The surface of the target that the binder covered was a mostly polar patch with a small greasy centre. A helix rich in asparagine, with a glycine and a serine among them, lay beside a strand carrying isoleucine and leucine, and nearby loops added a threonine and several lysines. The target was a DUF4825 domain-containing protein from Bacillales, and the binder was a minibinder of 68 residues. Every effect on binding described here came from a computed interface score, and the structures were modelled too; nothing was measured at the bench.

Target sequence: MKRITIRIISLLSLMMLLTSCSQSAESKTDLFQYKNSYVGDNSTVGNIVNELTYNNELNQISLETKKEPYGIILEYKDIDTNSIDKEMKETVITNSTFLFALIKNVDWITFKFPDKEFSVTREKIQEWYNNKLDGFENEQDLKKLIQEHLKSEETVSEFFNQ

Starting binder sequence: SILIYLLIIIIILLSMIKDPEKRRKLLRKIPLRFSIRRDDEDEEEREKFRKEVAREAIREIKKAIEEQ

Folding the sequences together gives this model.
């Protein structure tokens, strides 16, 4: 009893020292175990987003499923937005690509950063990939598609100027 | 409420993990740092989901304790 109480007090003090700085997990599941999921499945959507870029800065996931078109709102916190514009744009493209590839019935995704907001529709990102988003069966091949497009600053700029 | 009780159990169980690196890895794996809600769920469904997340966290931490 007293040892448990002392450990609780010590743990609370120690938790104040925990940072949100992320380290990659030692083992990582292939995200395509979640392929063909649905946006109404809170657990599956949460598990997908927990494995995506900037997951440690994620504050809230809102699933907009009362009526079509269905969407996801991802709210991030603790990001200094003054000097990371390129990184935010790459995160928007990367995370929306995975979400649209894995979740069948989501039509739009909105990314809320502290100072900025980006919205992506399934239609827009599929057109940007020349309709090559469907048919991926593993995480590695999808990452390759994403990186091929992220390498070109011009191609990334065209996505956000549409 | 049951959710508060489950959160206290999580804190106690995390204190039993001796390796700080394992503790941090578990905290990142458990989706407790963000909330998820659906606009067509009611408060009862949301509470039920939070309890299930907490119970799964307890299972993962117990598994880690048994492995050390």
């Amino acid at each position: 009893m007293k040892r448990i109480t002392i450990r609780i007090i010590s743990l609370l003090s120690l938790m104040m020292l925990l940072t949100s700085c992320s380290q990659s997990a030692e083992s990582k599941t292939d995200l395509f175990q979640y392929k063909n999921s649905y946006v109404g499945d809170n657990s599956t959507v949460g598990n997908i987003v927990n494995e995506l870029t900037y997951n440690n800065e994620l504050n809230q996931i809102s699933l907009e499923t009362k009526k079509e078109p269905y969407g996801i709102i991802l709210e991030y916190k603790d990001i200094d937005t003054n000097s990371i514009d390129k990184e935010m744009k790459e995160t928007v493209i990367t995370n929306s690509t995975f979400l649209f590839a894995l979740i069948k019935n989501v039509d739009w995704i909105t990314f809320k950063f502290p100072d900025k907001e980006f919205s992506v529709t399934r239609e827009k990102i599929q057109e940007w990939y020349n309709n090559k988003l469907d048919g991926f069966e593993n995480e590695q091949d999808l990452k390759k598609l994403i990186q091929e497009h992220l390498k070109s600053e011009e191609t990334v700029s065209e996505f956000f100027n549409q | 409420s049951i959710l508060i009780y489950l959160l206290i159990i999580i804190i106690i169980l995390l204190s039993m993990i001796k390796d700080p690196e394992k503790r941090r890895k578990l905290l990142r794996k458990i989706p407790l740092r963000f909330s998820i809600r659906r606009d067509d769920e009611d408060e009862e469904e949301r509470e039920k989901f939070r309890k299930e997340v907490a119970r799964e966290a307890i299972r993962e931490i117990k598994k880690a304790i048994e492995e050390q």

The starting binder served as the first template. Its modelled placement on the target was too uncertain for any contact to be trusted.

Carrying p.Phe49Tyr, the binder was predicted to bind about as well as the template, which was kept. Position 49 lies in the binder's third helix. The replacement added a hydroxyl to an aromatic ring, but neither version had a dependable placement, so the contacts could not show what the ring was doing.

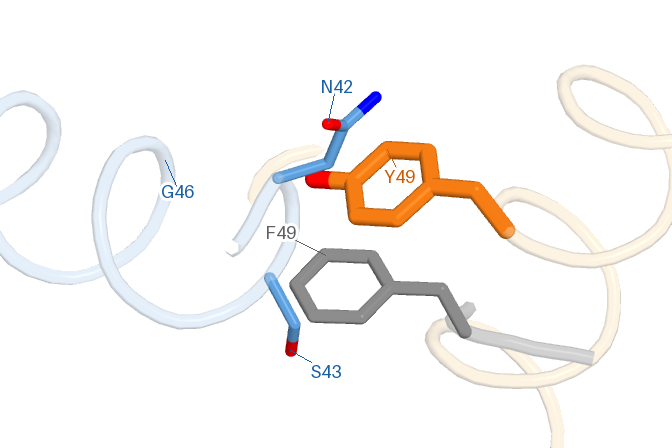
Close-up of p.Phe49Tyr, with the old side chain in gray, the new one in orange and the target's Asn42, Ser43 and Gly46 in blue. Each close-up shows one of several predicted models, with close polar atoms joined by dashes; a bond that most other predictions lack is treated as absent in the text.

The predicted affinity of the p.Lys25Gly variant for the target decreased, and the template stayed as it was. Lys25 sits in the binder's second helix. Again no reliable contacts were available before or after. Glycine is flexible and tends to loosen helices, which may have contributed, as may the loss of a positive charge.

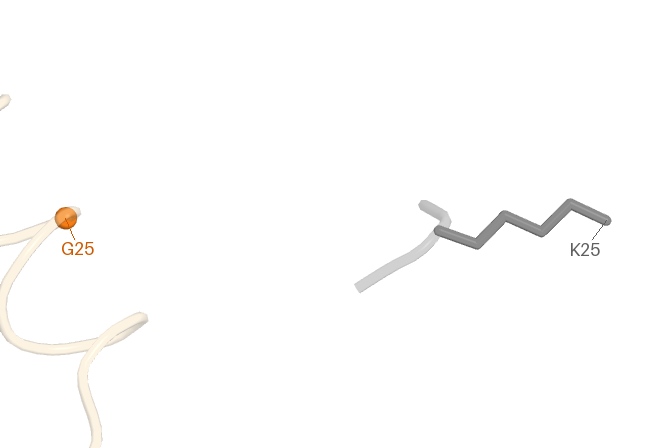
Close-up of p.Lys25Gly, with the old binder laid onto the new pose and no target residue close enough to be drawn.

The replacement p.Arg33Leu made predicted binding much stronger, and this mutant became the template. Position 33 is also in the second helix. Where the arginine had no trustworthy contact, the leucine was modelled against the target's Gly46. An uncharged, greasy side chain probably suited the surface beside a glycine better than a long charged one.

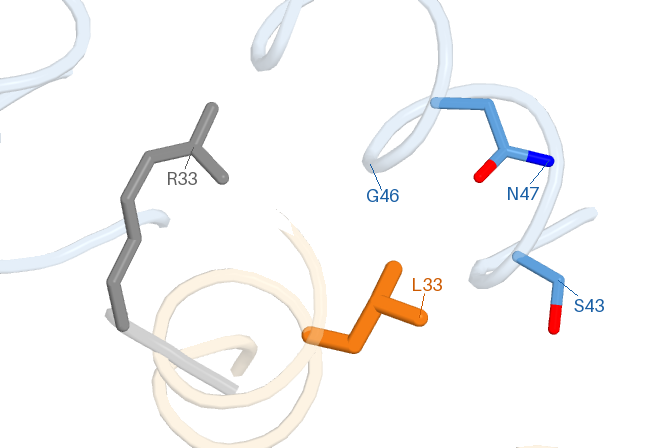
Close-up of p.Arg33Leu, with the old binder laid onto the new pose and the target's Ser43, Gly46 and Asn47 drawn.

Next came the template carrying p.Ile36Val, which was predicted to outperform it and took its place. Residue 36 lies in the binder's first strand. Both side chains rested against the target's Asn42, Ile61 and Leu63, while the pose as a whole shifted. With the same neighbours listed, the contacts did not explain the gain; the slightly smaller valine may simply have fitted better.

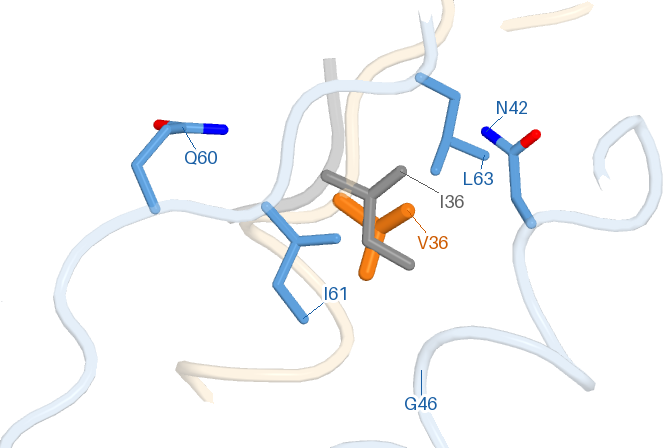
Close-up of p.Ile36Val, with the target's Asn42, Gly46, Gln60, Ile61 and Leu63 drawn.

Carrying p.Asp40Ser, the binder was predicted to bind far worse than the template, so the aspartate was retained. Asp40 sits in a loop of the binder, where it hydrogen-bonded to the target's Thr65 and lay against Thr65 and Lys66. Serine kept only the contact with Lys66. The loss of a negative charge next to a lysine, together with the missing hydrogen bond, probably accounted for much of the drop.

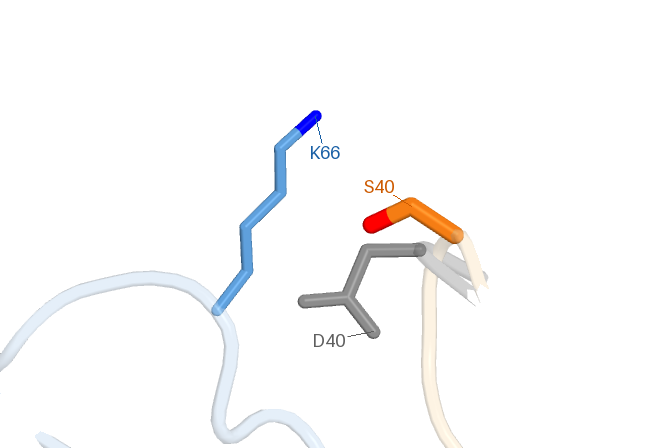
Close-up of p.Asp40Ser, with the old binder laid onto the new pose and the target's Lys66 drawn.

The p.Lys29Arg variant's affinity was predicted to decrease, and the template was unchanged. Lys29, in the second helix, lay against the target's Asn50. Arginine did the same and gained a salt bridge with the target's Glu51, yet the mutant still ranked lower. The pose shifted as well, and the listed contacts offered no explanation for the loss.

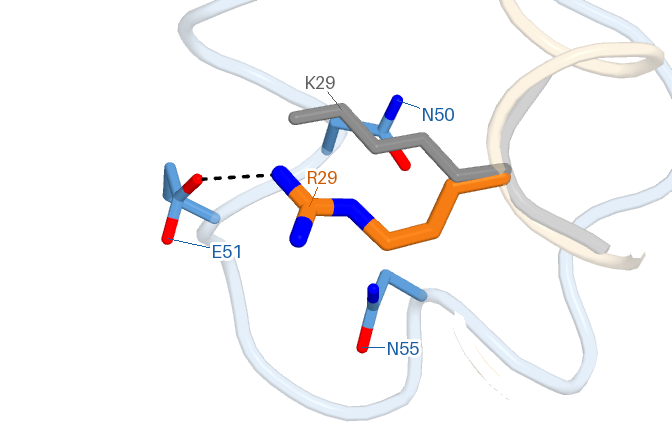
Close-up of p.Lys29Arg, with the old binder laid onto the new pose and the target's Asn50, Glu51 and Asn55 drawn.

With p.Val36Ala, predicted binding became much weaker, and valine was kept. On the first strand, the valine had touched the target's Asn42, Ile61 and Leu63; the alanine lost Leu63, although its backbone gained a hydrogen bond to Asn42. Elsewhere, the binder's Leu32 came away from the target's Asn50, while Lys29 formed a salt bridge with the target's Glu51. Alanine was probably too small to fill the greasy spot.

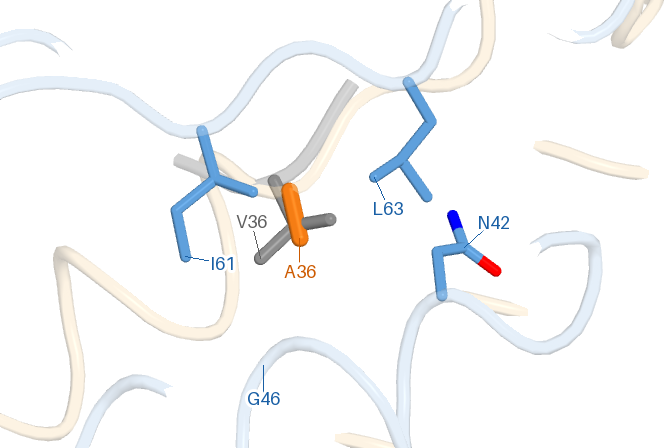
Close-up of p.Val36Ala, with the target's Asn42, Gly46, Ile61 and Leu63 drawn.

The mutant that followed was the template with p.Asp39Gln/p.Asp40Asn, which was predicted to fall far below it and was set aside. In the template, the side chain of Asp39 hydrogen-bonded to Thr65 and to the backbone of Thr65 and Lys66 on the target, and its backbone paired with that of Leu63. Asp40 hydrogen-bonded to Thr65. In the double mutant the whole placement became unreliable. Removing both negative charges near the target's lysines may have hurt, but the pair could not show which replacement mattered more.

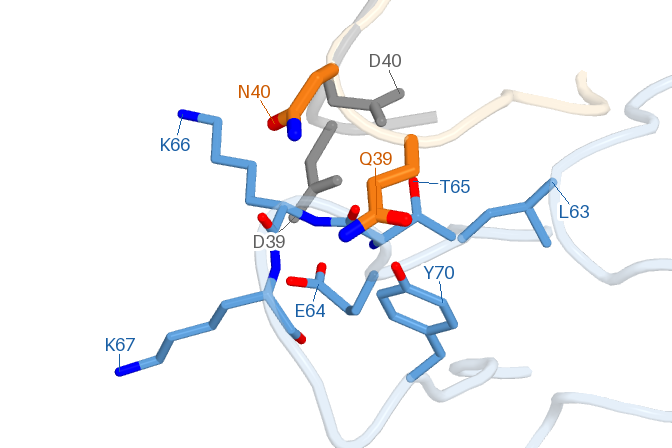
Close-up of p.Asp39Gln/p.Asp40Asn, with the variant laid onto the earlier design's pose and the target's Leu63, Glu64, Thr65, Lys66, Lys67 and Tyr70 drawn.

Carrying p.Leu32Ile, the binder was predicted to bind better than the template and replaced it. Position 32 is in the second helix, where leucine had touched the target's Asn50, Leu58 and Ile61. Isoleucine kept Asn50 and Leu58 but exchanged Ile61 for Asn55. Both side chains are greasy and of similar size, so the gain probably reflected a finer matter of shape.

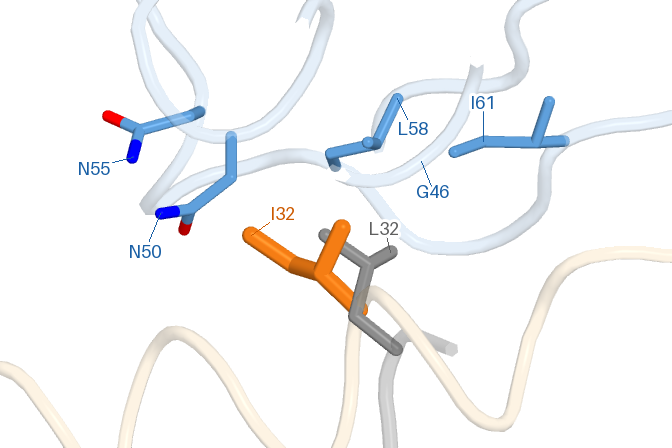
Close-up of p.Leu32Ile, with the target's Gly46, Asn50, Asn55, Leu58 and Ile61 drawn.

The p.Arg37Tyr variant's predicted affinity was maintained, and the template kept its arginine. On the first strand, residue 37 lay against the target's Gln60, and its backbone paired with the backbones of Ile61 and Leu63. All of this survived the replacement. Because the backbone supplied those hydrogen bonds, the identity of the side chain probably mattered less here.

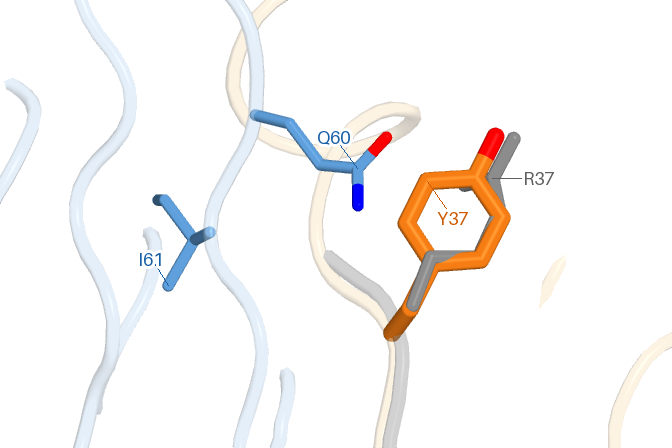
Close-up of p.Arg37Tyr, with the old binder laid onto the new pose and the target's Gln60 and Ile61 drawn.

The replacement p.Lys63Arg made no real difference to predicted binding, and the template was left alone. Lys63 belongs to the third helix and had no lasting contact with the target. Arginine, which carries the same positive charge, only grazed the target's Ser22, in keeping with a position at the margin of the interface.

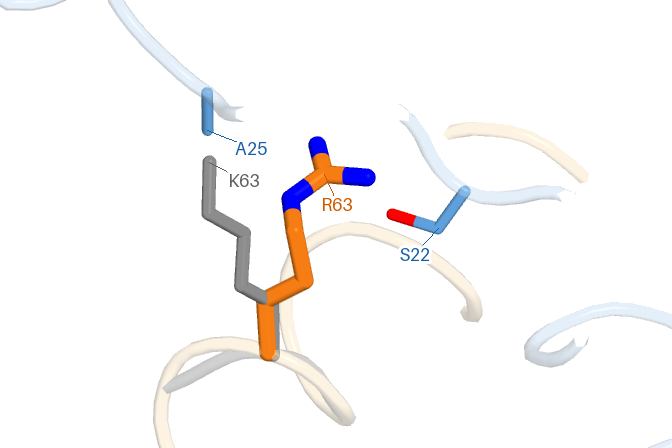
Close-up of p.Lys63Arg, with the old binder laid onto the new pose and the target's Ser22 and Ala25 drawn.

The template was then given p.Glu52Lys, a mutant predicted to match it, so the glutamate remained. Glu52, also in the third helix, had no lasting contact, and the lysine made only a fleeting one with the target's Ser43. The pose shifted, bringing the binder's Arg24 against the target's Thr19 and Leu27 against Met15. Even a reversal of charge was tolerated, probably because the side chain had so little to do at the interface.

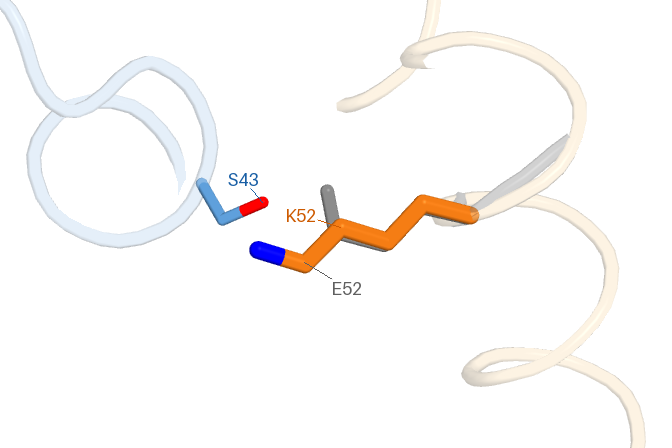
Close-up of p.Glu52Lys, with the old binder laid onto the new pose and the target's Ser43 drawn.

Carrying p.Val36Ile, the binder was predicted to bind far worse than the template, and valine stayed. This restored the starting residue, now among altered neighbours. Isoleucine still touched the target's Asn42, Ile61 and Leu63, but Ile32 lost Asn55, Leu33 lost Asn47 and Arg38 lost Thr65. The extra bulk may have disturbed the surrounding fit.

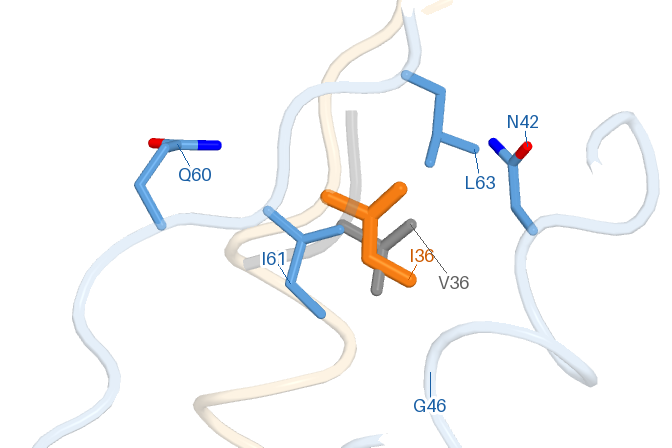
Close-up of p.Val36Ile, with the target's Asn42, Gly46, Gln60, Ile61 and Leu63 drawn.

The predicted affinity of the p.Phe49Tyr variant increased, and tyrosine entered the template. The same replacement had been neutral in the starting binder, before a dependable pose existed. Here both rings lay against the target's Asn42 and Ser43. The contacts were unchanged, but tyrosine's hydroxyl may have been more at home beside these polar residues.

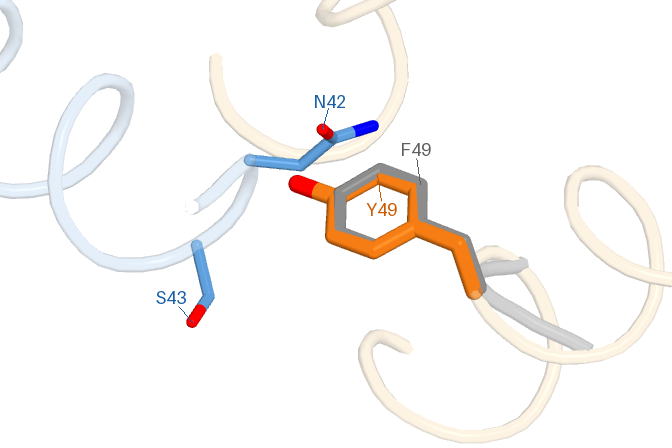
Close-up of p.Phe49Tyr, with the target's Asn42 and Ser43 drawn.

Together, p.Leu27Arg/p.Pro31Lys made predicted binding stronger, and both were carried forward. Neither original residue, both in the second helix, had a lasting contact. Arg27 gained none, and Lys31 came near the target's Lys77, a meeting of like charges that should not help. Leu33 moved from Asn47 to Ser43. These contacts did not explain the improvement, and its source could not be assigned to either replacement.

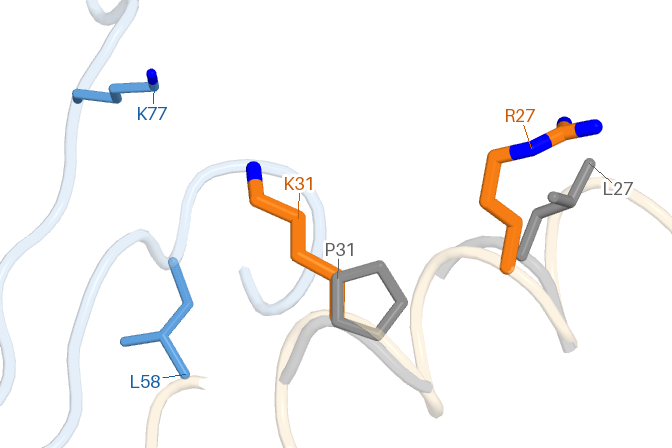
Close-up of p.Leu27Arg/p.Pro31Lys, with the target's Leu58 and Lys77 drawn.

Another mutant was the template bearing p.Ile32Phe, which was predicted to perform far worse, so isoleucine was kept. It had touched the target's Asn50, Asn55 and Leu58. Phenylalanine kept Leu58 but turned to Asn59, Gln60 and Ile61, and the neighbouring Leu33 lost Ser43. The large aromatic ring was probably too bulky for this spot.

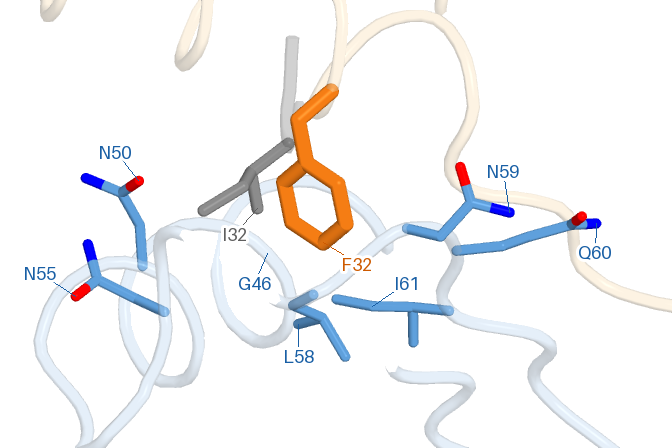
Close-up of p.Ile32Phe, with the target's Gly46, Asn50, Asn55, Leu58, Asn59, Gln60 and Ile61 drawn.

Carrying p.Asp39Asn, the binder was predicted to bind about as well as the template, which kept its aspartate. Asparagine preserved the backbone pairing with the target's Leu63 and the hydrogen bonds to the backbone of Thr65 and Lys66. It lost the bond to Thr65's side chain but gained one to Glu64, where aspartate had faced a like charge. That relief may have offset the weaker attraction to lysine.

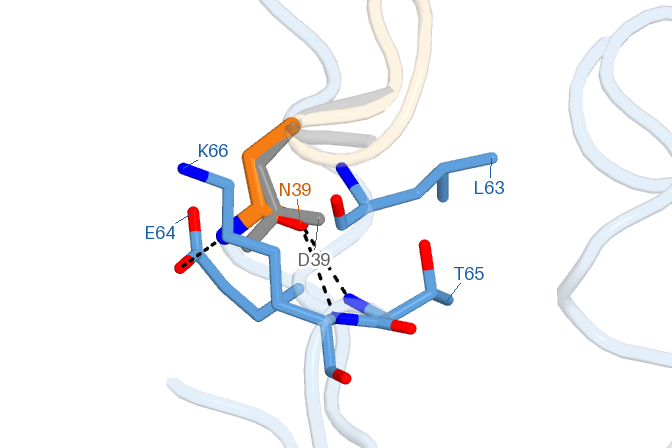
Close-up of p.Asp39Asn, with the target's Leu63, Glu64, Thr65 and Lys66 drawn.

The best design overall was therefore the template containing p.Leu27Arg, p.Pro31Lys, p.Leu32Ile, p.Arg33Leu, p.Ile36Val and p.Phe49Tyr. It was predicted to bind far better than the starting binder, with a confidently modelled interface.

Final binder sequence: SILIYLLIIIIILLSMIKDPEKRRKLRRKIKILFSVRRDDEDEEEREKYRKEVAREAIREIKKAIEEQ

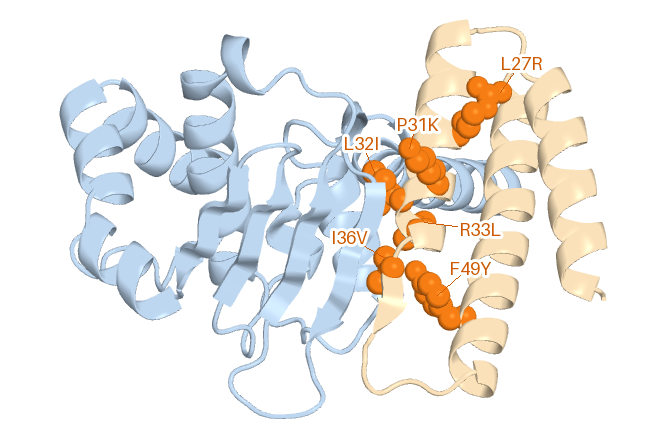
The whole final complex, with the target in pale blue, the binder in pale orange and the side chains that differ from the start shown as orange spheres.

For this target, the predictions favored a binder with a compact, greasy centre and a negatively charged loop. At position 33, leucine was strongly preferred to arginine, beside the target's Gly46. At position 32, isoleucine was favored over leucine and clearly over phenylalanine, so a branched side chain of moderate size looked best near Asn50, Asn55 and Leu58. Position 36 was demanding: valine outranked both the smaller alanine and the larger isoleucine against Asn42, Ile61 and Leu63.

In the loop, Asp40 was worth keeping near Thr65 and Lys66, since serine was costly there. Position 39 accepted aspartate or asparagine; the failure of the double mutant left open how glutamine alone would have fared. Position 37 worked mainly through its backbone and tolerated arginine or tyrosine. At position 49, an aromatic residue suited Asn42 and Ser43, with tyrosine favored once the pose was settled.

Lysine was preferred to arginine at position 29, for reasons the contacts did not reveal, and glycine at position 25 was best avoided. Arg27 and Lys31 were supported only as a pair. Positions 52 and 63 appeared permissive. Arg28, Arg38 and Glu41 were modelled with hydrogen bonds to the target, to Asn56, to Asn42 and the backbone of Gly40, and to Asn42 respectively, but they were never varied, so their importance remained untested. The main things to avoid were excess bulk at positions 32 and 36, too little at 36, and the loss of the charge at 40.